# Minibinder variants against a Rouxiella aceris fimbrial protein

The target was a fimbrial protein from Rouxiella aceris.

Target sequence: MSVTSALKQGMLMLLAVSAPLGARPLLPPLPVVDDCVLATSATTLDYGVRSLAQLHGSSRGDYLTPGRRRIQVRISCPRPRSMALHITSADRGRTTIAYGEQGRLQVEVQEAMLDGSPVALSLFNAQGGSRETANQLLAGDEIRLPEKVSGRLLVLWLEFEPQLLPLAASGLQSSEAHLRLSLVAPGSWR

Starting binder: NHKAYLRWLQNLPNDEYAEGLLAIAEKYKKELDDTDDEEEIEKIMNKEALEVIKLMRKLNEEEEQ

Predicted structure:
Amino acid sequence: MSVTSALKQGMLMLLAVSAPLGARPLLPPLPVVDDCVLATSATTLDYGVRSLAQLHGSSRGDYLTPGRRRIQVRISCPRPRSMALHITSADRGRTTIAYGEQGRLQVEVQEAMLDGSPVALSLFNAQGGSRETANQLLAGDEIRLPEKVSGRLLVLWLEFEPQLLPLAASGLQSSEAHLRLSLVAPGSWR
Amino acid sequence: NHKAYLRWLQNLPNDEYAEGLLAIAEKYKKELDDTDDEEEIEKIMNKEALEVIKLMRKLNEEEEQ
């Protein structure tokens, strides 16, 4: 179909130097799949310039972090539907999301509300295997509503913690993570 | 991008839910256009979501009658 891989890829380029977009006054379309649209409260999280002394202990023992930031993610559908969200990164062959050359980005799902009510989410890895309902997301994961659950408005929160090894944090270098959130068409589920 | 969302809404088949969504989205257009602050955008999005939930509740009650 002409609505194509670009729409499936999603317009959300979290933590990316997204499409600098010479985005003209022409409004880029939001990602739309099966009449549902994906939106976020931010597309870029800038943690600023930090010296080693300004970094904190991260949730992962040996790593340092500039901090934790979160965004709201919204999936809106005109009619009740099942929903799934796919997370990918530019790094081939890795389940961790790279942050610069030697760092990683930890992504956690905080909470989710479907049509105003709390909802549990299921995680599946890239091979389709069920993961525990742990809140950490890896590249290739899908976040799905429970089986037979549908709704019109899914609101969830993602928290992002860049993690750097001390040696990597002492250099004069810029670290970035690039990931994409995209809607998954229900018919493509396993 | 709220302008793209409004365009998407305008192209939906016109039913009572879609009309309500559009009205709610237009209500918040100015506030969202006037801010680049991530925290403020999140607060506005929360307000919008609450109104959509109220719309859903209202329509469900009418359907049950």

All structures and binding effects described here came from computational prediction rather than laboratory measurement.

## 1. A4D + I41D + M45I

Carrying A4D + I41D + M45I, the modelled complex appeared far less stable than the starting design. A4 in binder helix 1 had packed against target L30; in helix 3, I41 had met target S41, and M45 target T40, S41 and Q72. No reliable pose emerged. Placing charges at packing sites may have been costly.

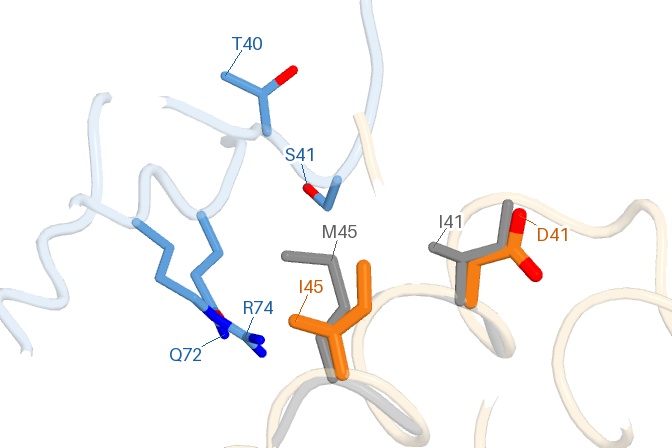
M45I and I41D overlaid on the earlier pose near T40, S41, Q72 and R74, with old side chains gray, new ones orange and target residues blue. In every panel, a dashed line is a polar contact in that particular model; a bond that most other predictions lack is treated as absent in the text.

## 2. A4V + E42A + E48N

With A4V + E42A + E48N, predicted binding deteriorated sharply. In helix 3, E42 and E48 had formed salt bridges with target R70 and R74. The variant could not be placed confidently, plausibly because neutral replacements cannot form these ion pairs, although valine also added bulk beside target L30.

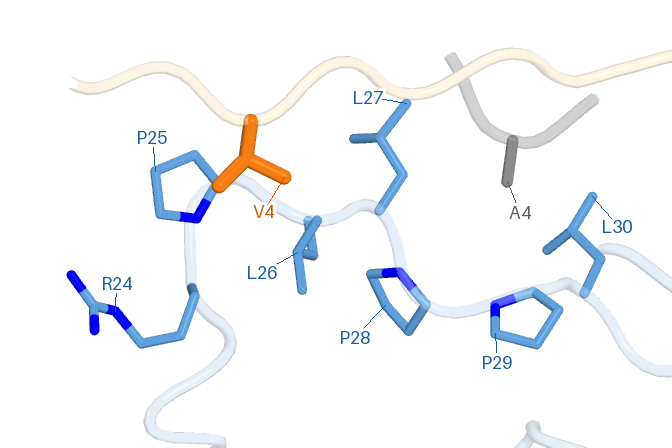
A4V overlaid on the earlier pose beside target residues R24 to L30.

## 3. A4E + E38K + E48Q

A4E + E38K + E48Q greatly lowered predicted affinity, and the pose became uncertain. E38 in helix 3 had paired with target R69, which lysine would tend to repel. The other mutations neutralized the partner of target R74 and put a charge beside hydrophobic target L30.

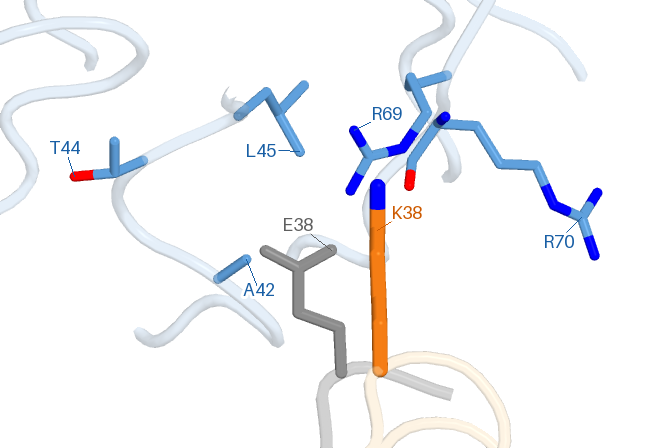
E38K overlaid on the earlier pose near target A42, R69 and R70.

## 4. W8Y + E38Q + N46D

Carrying W8Y + E38Q + N46D, the modelled complex appeared more stable than the starting design, and this variant became the current lead. In helix 1, Y8 gave up tryptophan's packing on target V32 and P78 but hydrogen-bonded to the backbone of target D35 and S76. Q38 traded the R69 salt bridge for a hydrogen bond to the target S41 backbone.

In helix 3, D46 kept asparagine's hydrogen bond to target Q72, added one to W157 and paired with R70, which binder E42 released. The added hydrogen bonds may explain the gain, but no mutation was isolated.

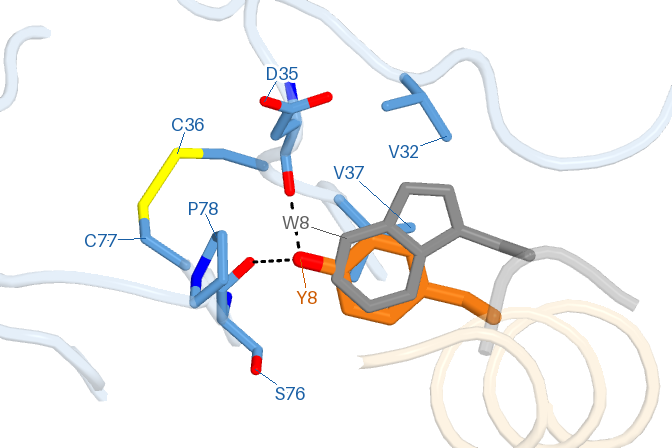
W8Y near target D35, V37, S76 and P78.

## 5. Y8K + Y17I + I53M

With Y8K + Y17I + I53M, predicted binding fell far below the current lead, leaving no dependable pose. Y17 in helix 2 had contacted target S76, C77, R152 and L153, and I53 in helix 3 had packed on target M113 and G116. Removing both tyrosine rings probably sacrificed packing and hydrogen bonding together.

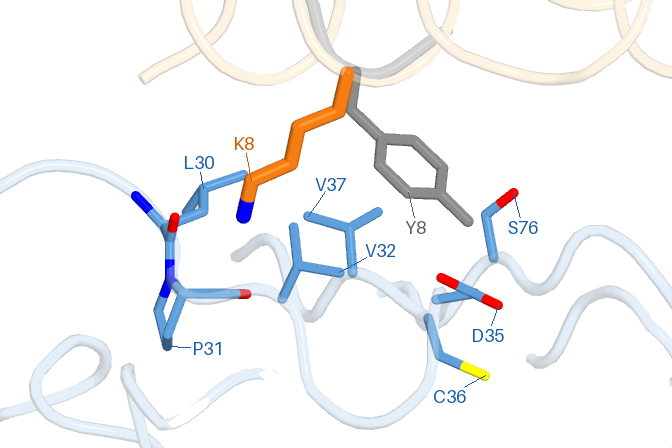
Y8K overlaid on the earlier pose near target D35, V37 and S76.

## 6. E42Q + V52M + E62K

E42Q + V52M + E62K raised predicted affinity and became the current lead. The mutated helix 3 positions offered little explanation: Q42 kept glutamate's hydrogen bond to target S41, M52 only grazed target L153 (where valine had packed) and R74, and position 62 made no persistent contact.

Elsewhere, binder D15 gained a salt bridge with target R152, I53 reached target V155, and Y5 switched its hydrogen bond from target R74 to S76. These shifts may have contributed.

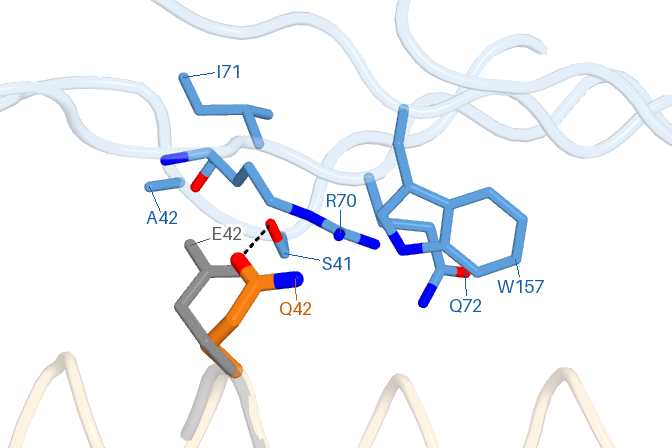
E42Q near target S41, R70 and Q72.

## 7. Y5V + Y17E + M56N

Carrying Y5V + Y17E + M56N, the modelled complex appeared far less stable than the current lead. Y5 in helix 1 had packed on target L30, V37, R74 and S76, Y17 on R152, and M56 in helix 3 on D115, R152 and L153. The smaller replacements probably covered these surfaces poorly, and no reliable pose was found.

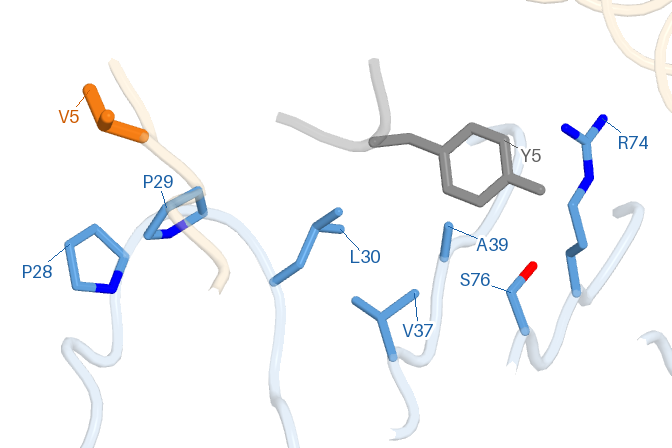
Y5V overlaid on the earlier pose near target L30, V37, R74 and S76.

## 8. Y8H + L12V + M56L

With Y8H + L12V + M56L, predicted binding deteriorated steeply. H8 retained contact with target V37 and S76 but lost D35, while L56 lost target R152. In the loop after helix 1, V12 still packed on target P78. Binder Y5 also lost its hydrogen bond to target S76. The shorter side chains at 8 and 56 may have lacked reach.

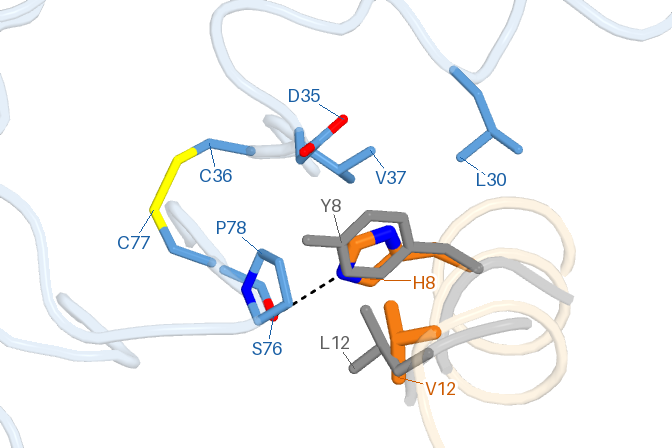
Y8H and L12V near target D35, V37, S76 and P78.

## 9. L12R + M52K + R57Y

L12R + M52K + R57Y lowered predicted affinity substantially, with no trustworthy pose. R57 in helix 3 had hydrogen-bonded to the target G116 backbone, which tyrosine might not reproduce. The other mutations put positive charges at the hydrophobic contact with target P78 and near target R74.

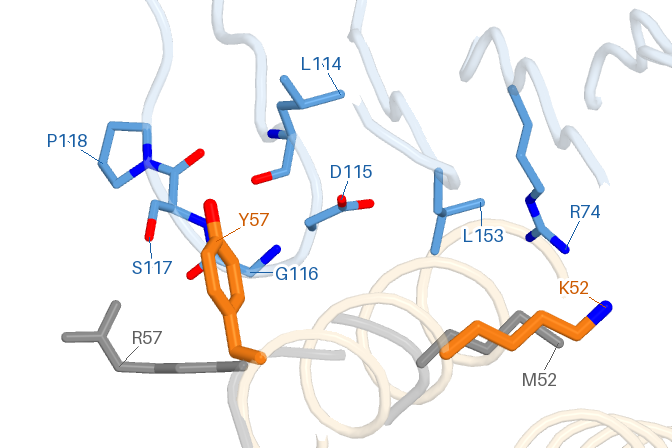
R57Y and M52K overlaid on the earlier pose near target R74, G116 and L153.

## 10. E48V + M56L + R57Y

Carrying E48V + M56L + R57Y, the modelled complex appeared much less stable than the current lead and had no well-defined pose. Valine could not preserve the salt bridge to target R74, while the other mutations altered both side chains on the target's D115–G116 loop. Either change could have been responsible.

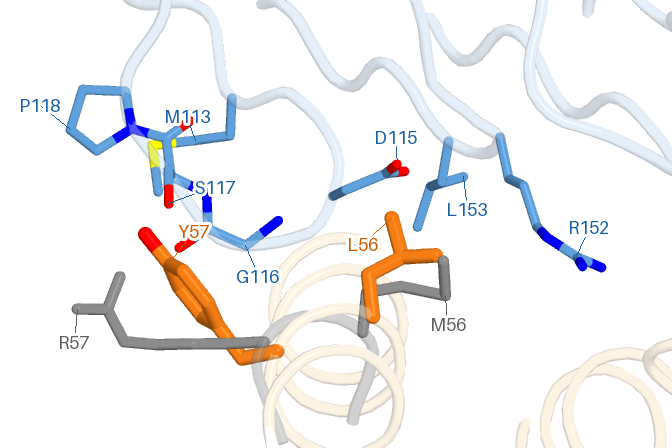
M56L and R57Y overlaid on the earlier pose near target D115, G116, R152 and L153.

## 11. M56W + R57V + N60H

With M56W + R57V + N60H, predicted binding worsened greatly, and placement was uncertain. Tryptophan may have crowded target D115, R152 and L153, and valine's side chain could not hydrogen-bond to target G116. N60, late in helix 3, had only brushed target D115.

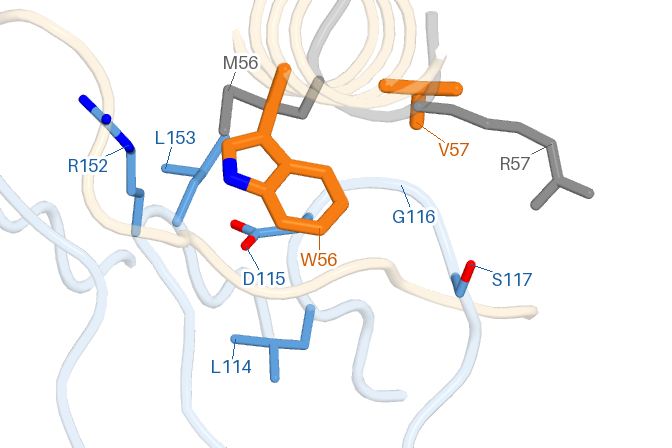
M56W and R57V overlaid on the earlier pose near target D115, G116 and R152.

## 12. N1D + E48K + M52L

N1D + E48K + M52L sharply reduced predicted affinity and yielded no reliable pose. The terminal N1 had only grazed target L30, and M52 was similarly peripheral. Charge reversal opposite target R74 was therefore the likeliest cause, though it was not tested alone.

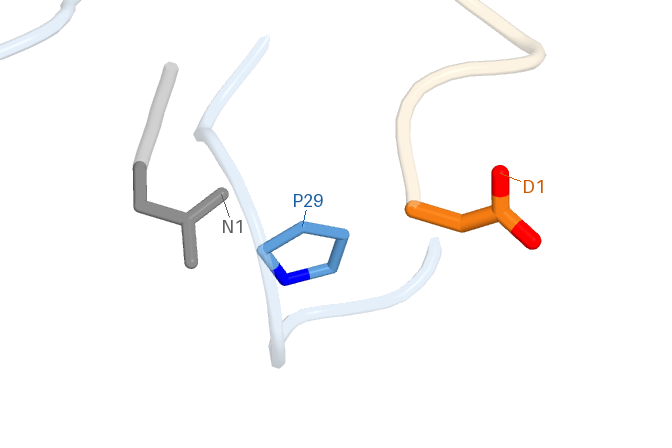
N1D overlaid on the earlier pose beside target P29.

## 13. N1L + Y8W + I41S

Carrying N1L + Y8W + I41S, the modelled complex appeared about as stable as the current lead, which was retained. W8 lost tyrosine's backbone hydrogen bonds but packed on target V37, S76, C77 and P78. L1 reached target T43, and position 41 lost an already marginal contact. Binder Y17 gained backbone hydrogen bonds to target C77 and R152 as the D15 salt bridge disappeared. Gains and losses apparently balanced, suggesting that either large aromatic could serve at position 8.

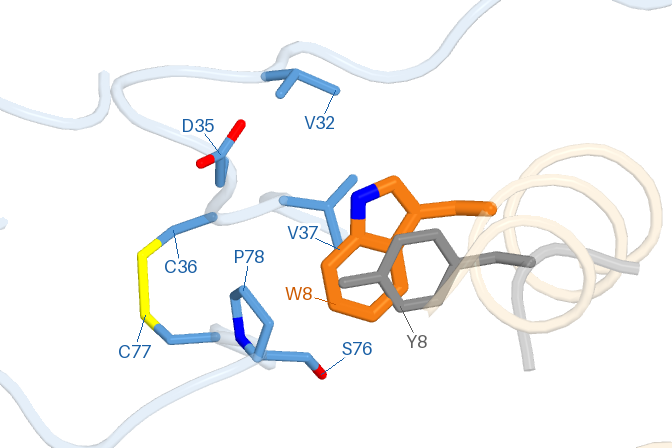
Y8W near target V37, S76, C77 and P78.

## 14. A4H + I41V + M56Q

With A4H + I41V + M56Q, predicted binding dropped well below the current lead. H4 kept target L30 but lost P29, and V41 remained marginal. Q56 touched only target D115, giving up R152 and L153. Polar glutamine may have been a poor substitute for methionine against this partly hydrophobic patch.

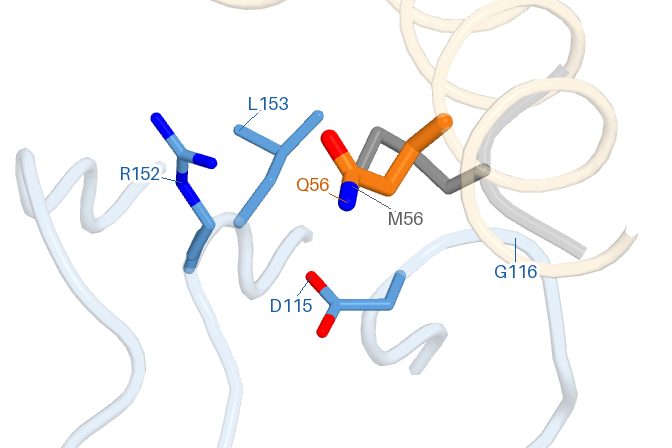
M56Q near target D115, R152 and L153.

## 15. Y5F + Y17D + M56W

Y5F + Y17D + M56W lowered predicted affinity greatly, leaving the pose unresolved. Phenylalanine lacked the hydroxyl for hydrogen bonding to target S76, aspartate removed the ring lying on target R152, and tryptophan added bulk beside that arginine. Their contributions could not be separated.

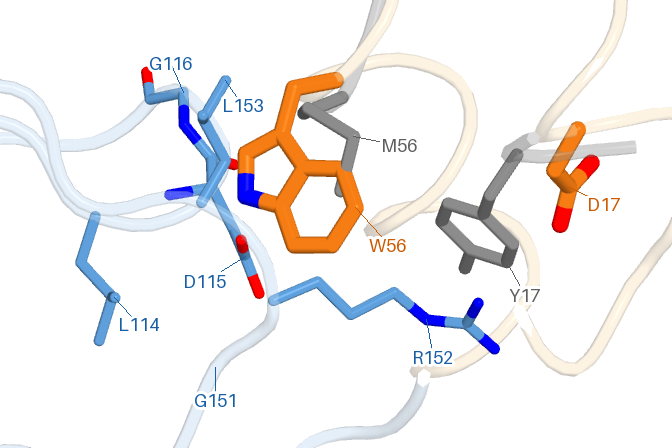
M56W and Y17D overlaid on the earlier pose near target D115, R152 and L153.

## 16. M45I + M52Q + M56R

Carrying M45I + M52Q + M56R, the modelled complex appeared far less stable than the current lead, without a dependable pose. Branched isoleucine may have fitted poorly where M45 met target S41 and Q72. The other mutations made the surface facing target L153 polar and brought a positive charge near target R152.

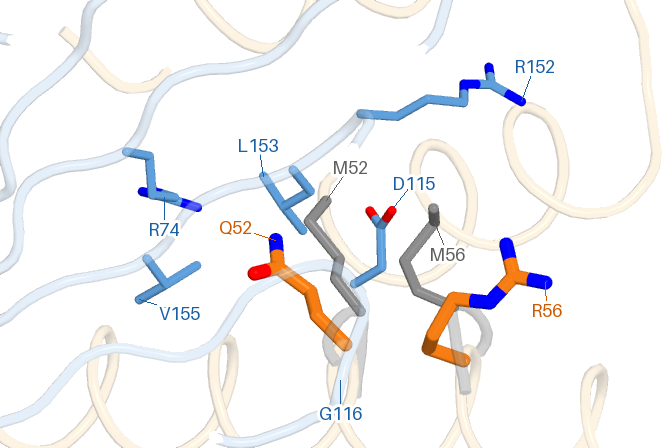
M56R and M52Q near target R74, D115, R152 and L153.

## Final design and target preferences

The best design was variant 6, which carried W8Y + E38Q + E42Q + N46D + V52M + E62K. It had a confidently modelled interface and was predicted to bind better than the starting design.

Final binder: NHKAYLRYLQNLPNDEYAEGLLAIAEKYKKELDDTDDQEEIQKIMDKEALEMIKLMRKLNEKEEQ

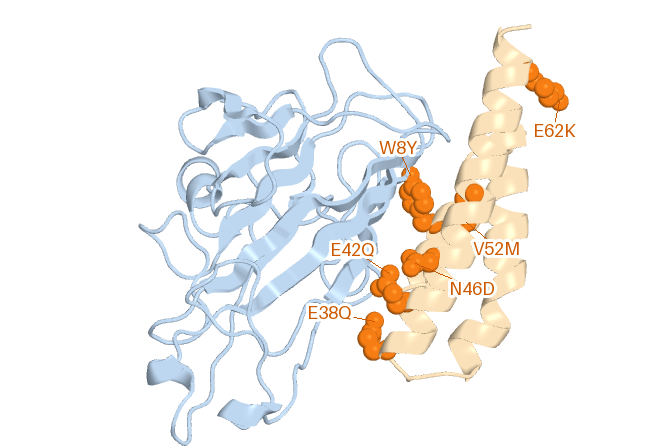
The final complex, with the target pale blue, the binder pale orange and side chains differing from the start as orange spheres.

Because mutations were always combined, preferences at individual positions remain inferences. In helix 1, the predictions favored a small A4 against target P29 and L30, tyrosine at 5, and tyrosine or tryptophan at 8 over target V37 and S76. Beyond it, they favored hydrophobic L12 on target P78 and aromatic Y17 on target R152.

Along helix 3, they favored glutamines at 38 and 42 beside target S41, M45 and D46 at target Q72, and an acidic E48 opposite target R74. A49, I53 and M56 supplied nonpolar packing across target M113, L153 and V155, while R57 bonded to the target G116 backbone.

The changes to avoid were removing the aromatics at 5, 8 or 17, losing the negative charge at 48, enlarging A4, and replacing M56 or R57. Every variant containing one of these was predicted to bind far more weakly.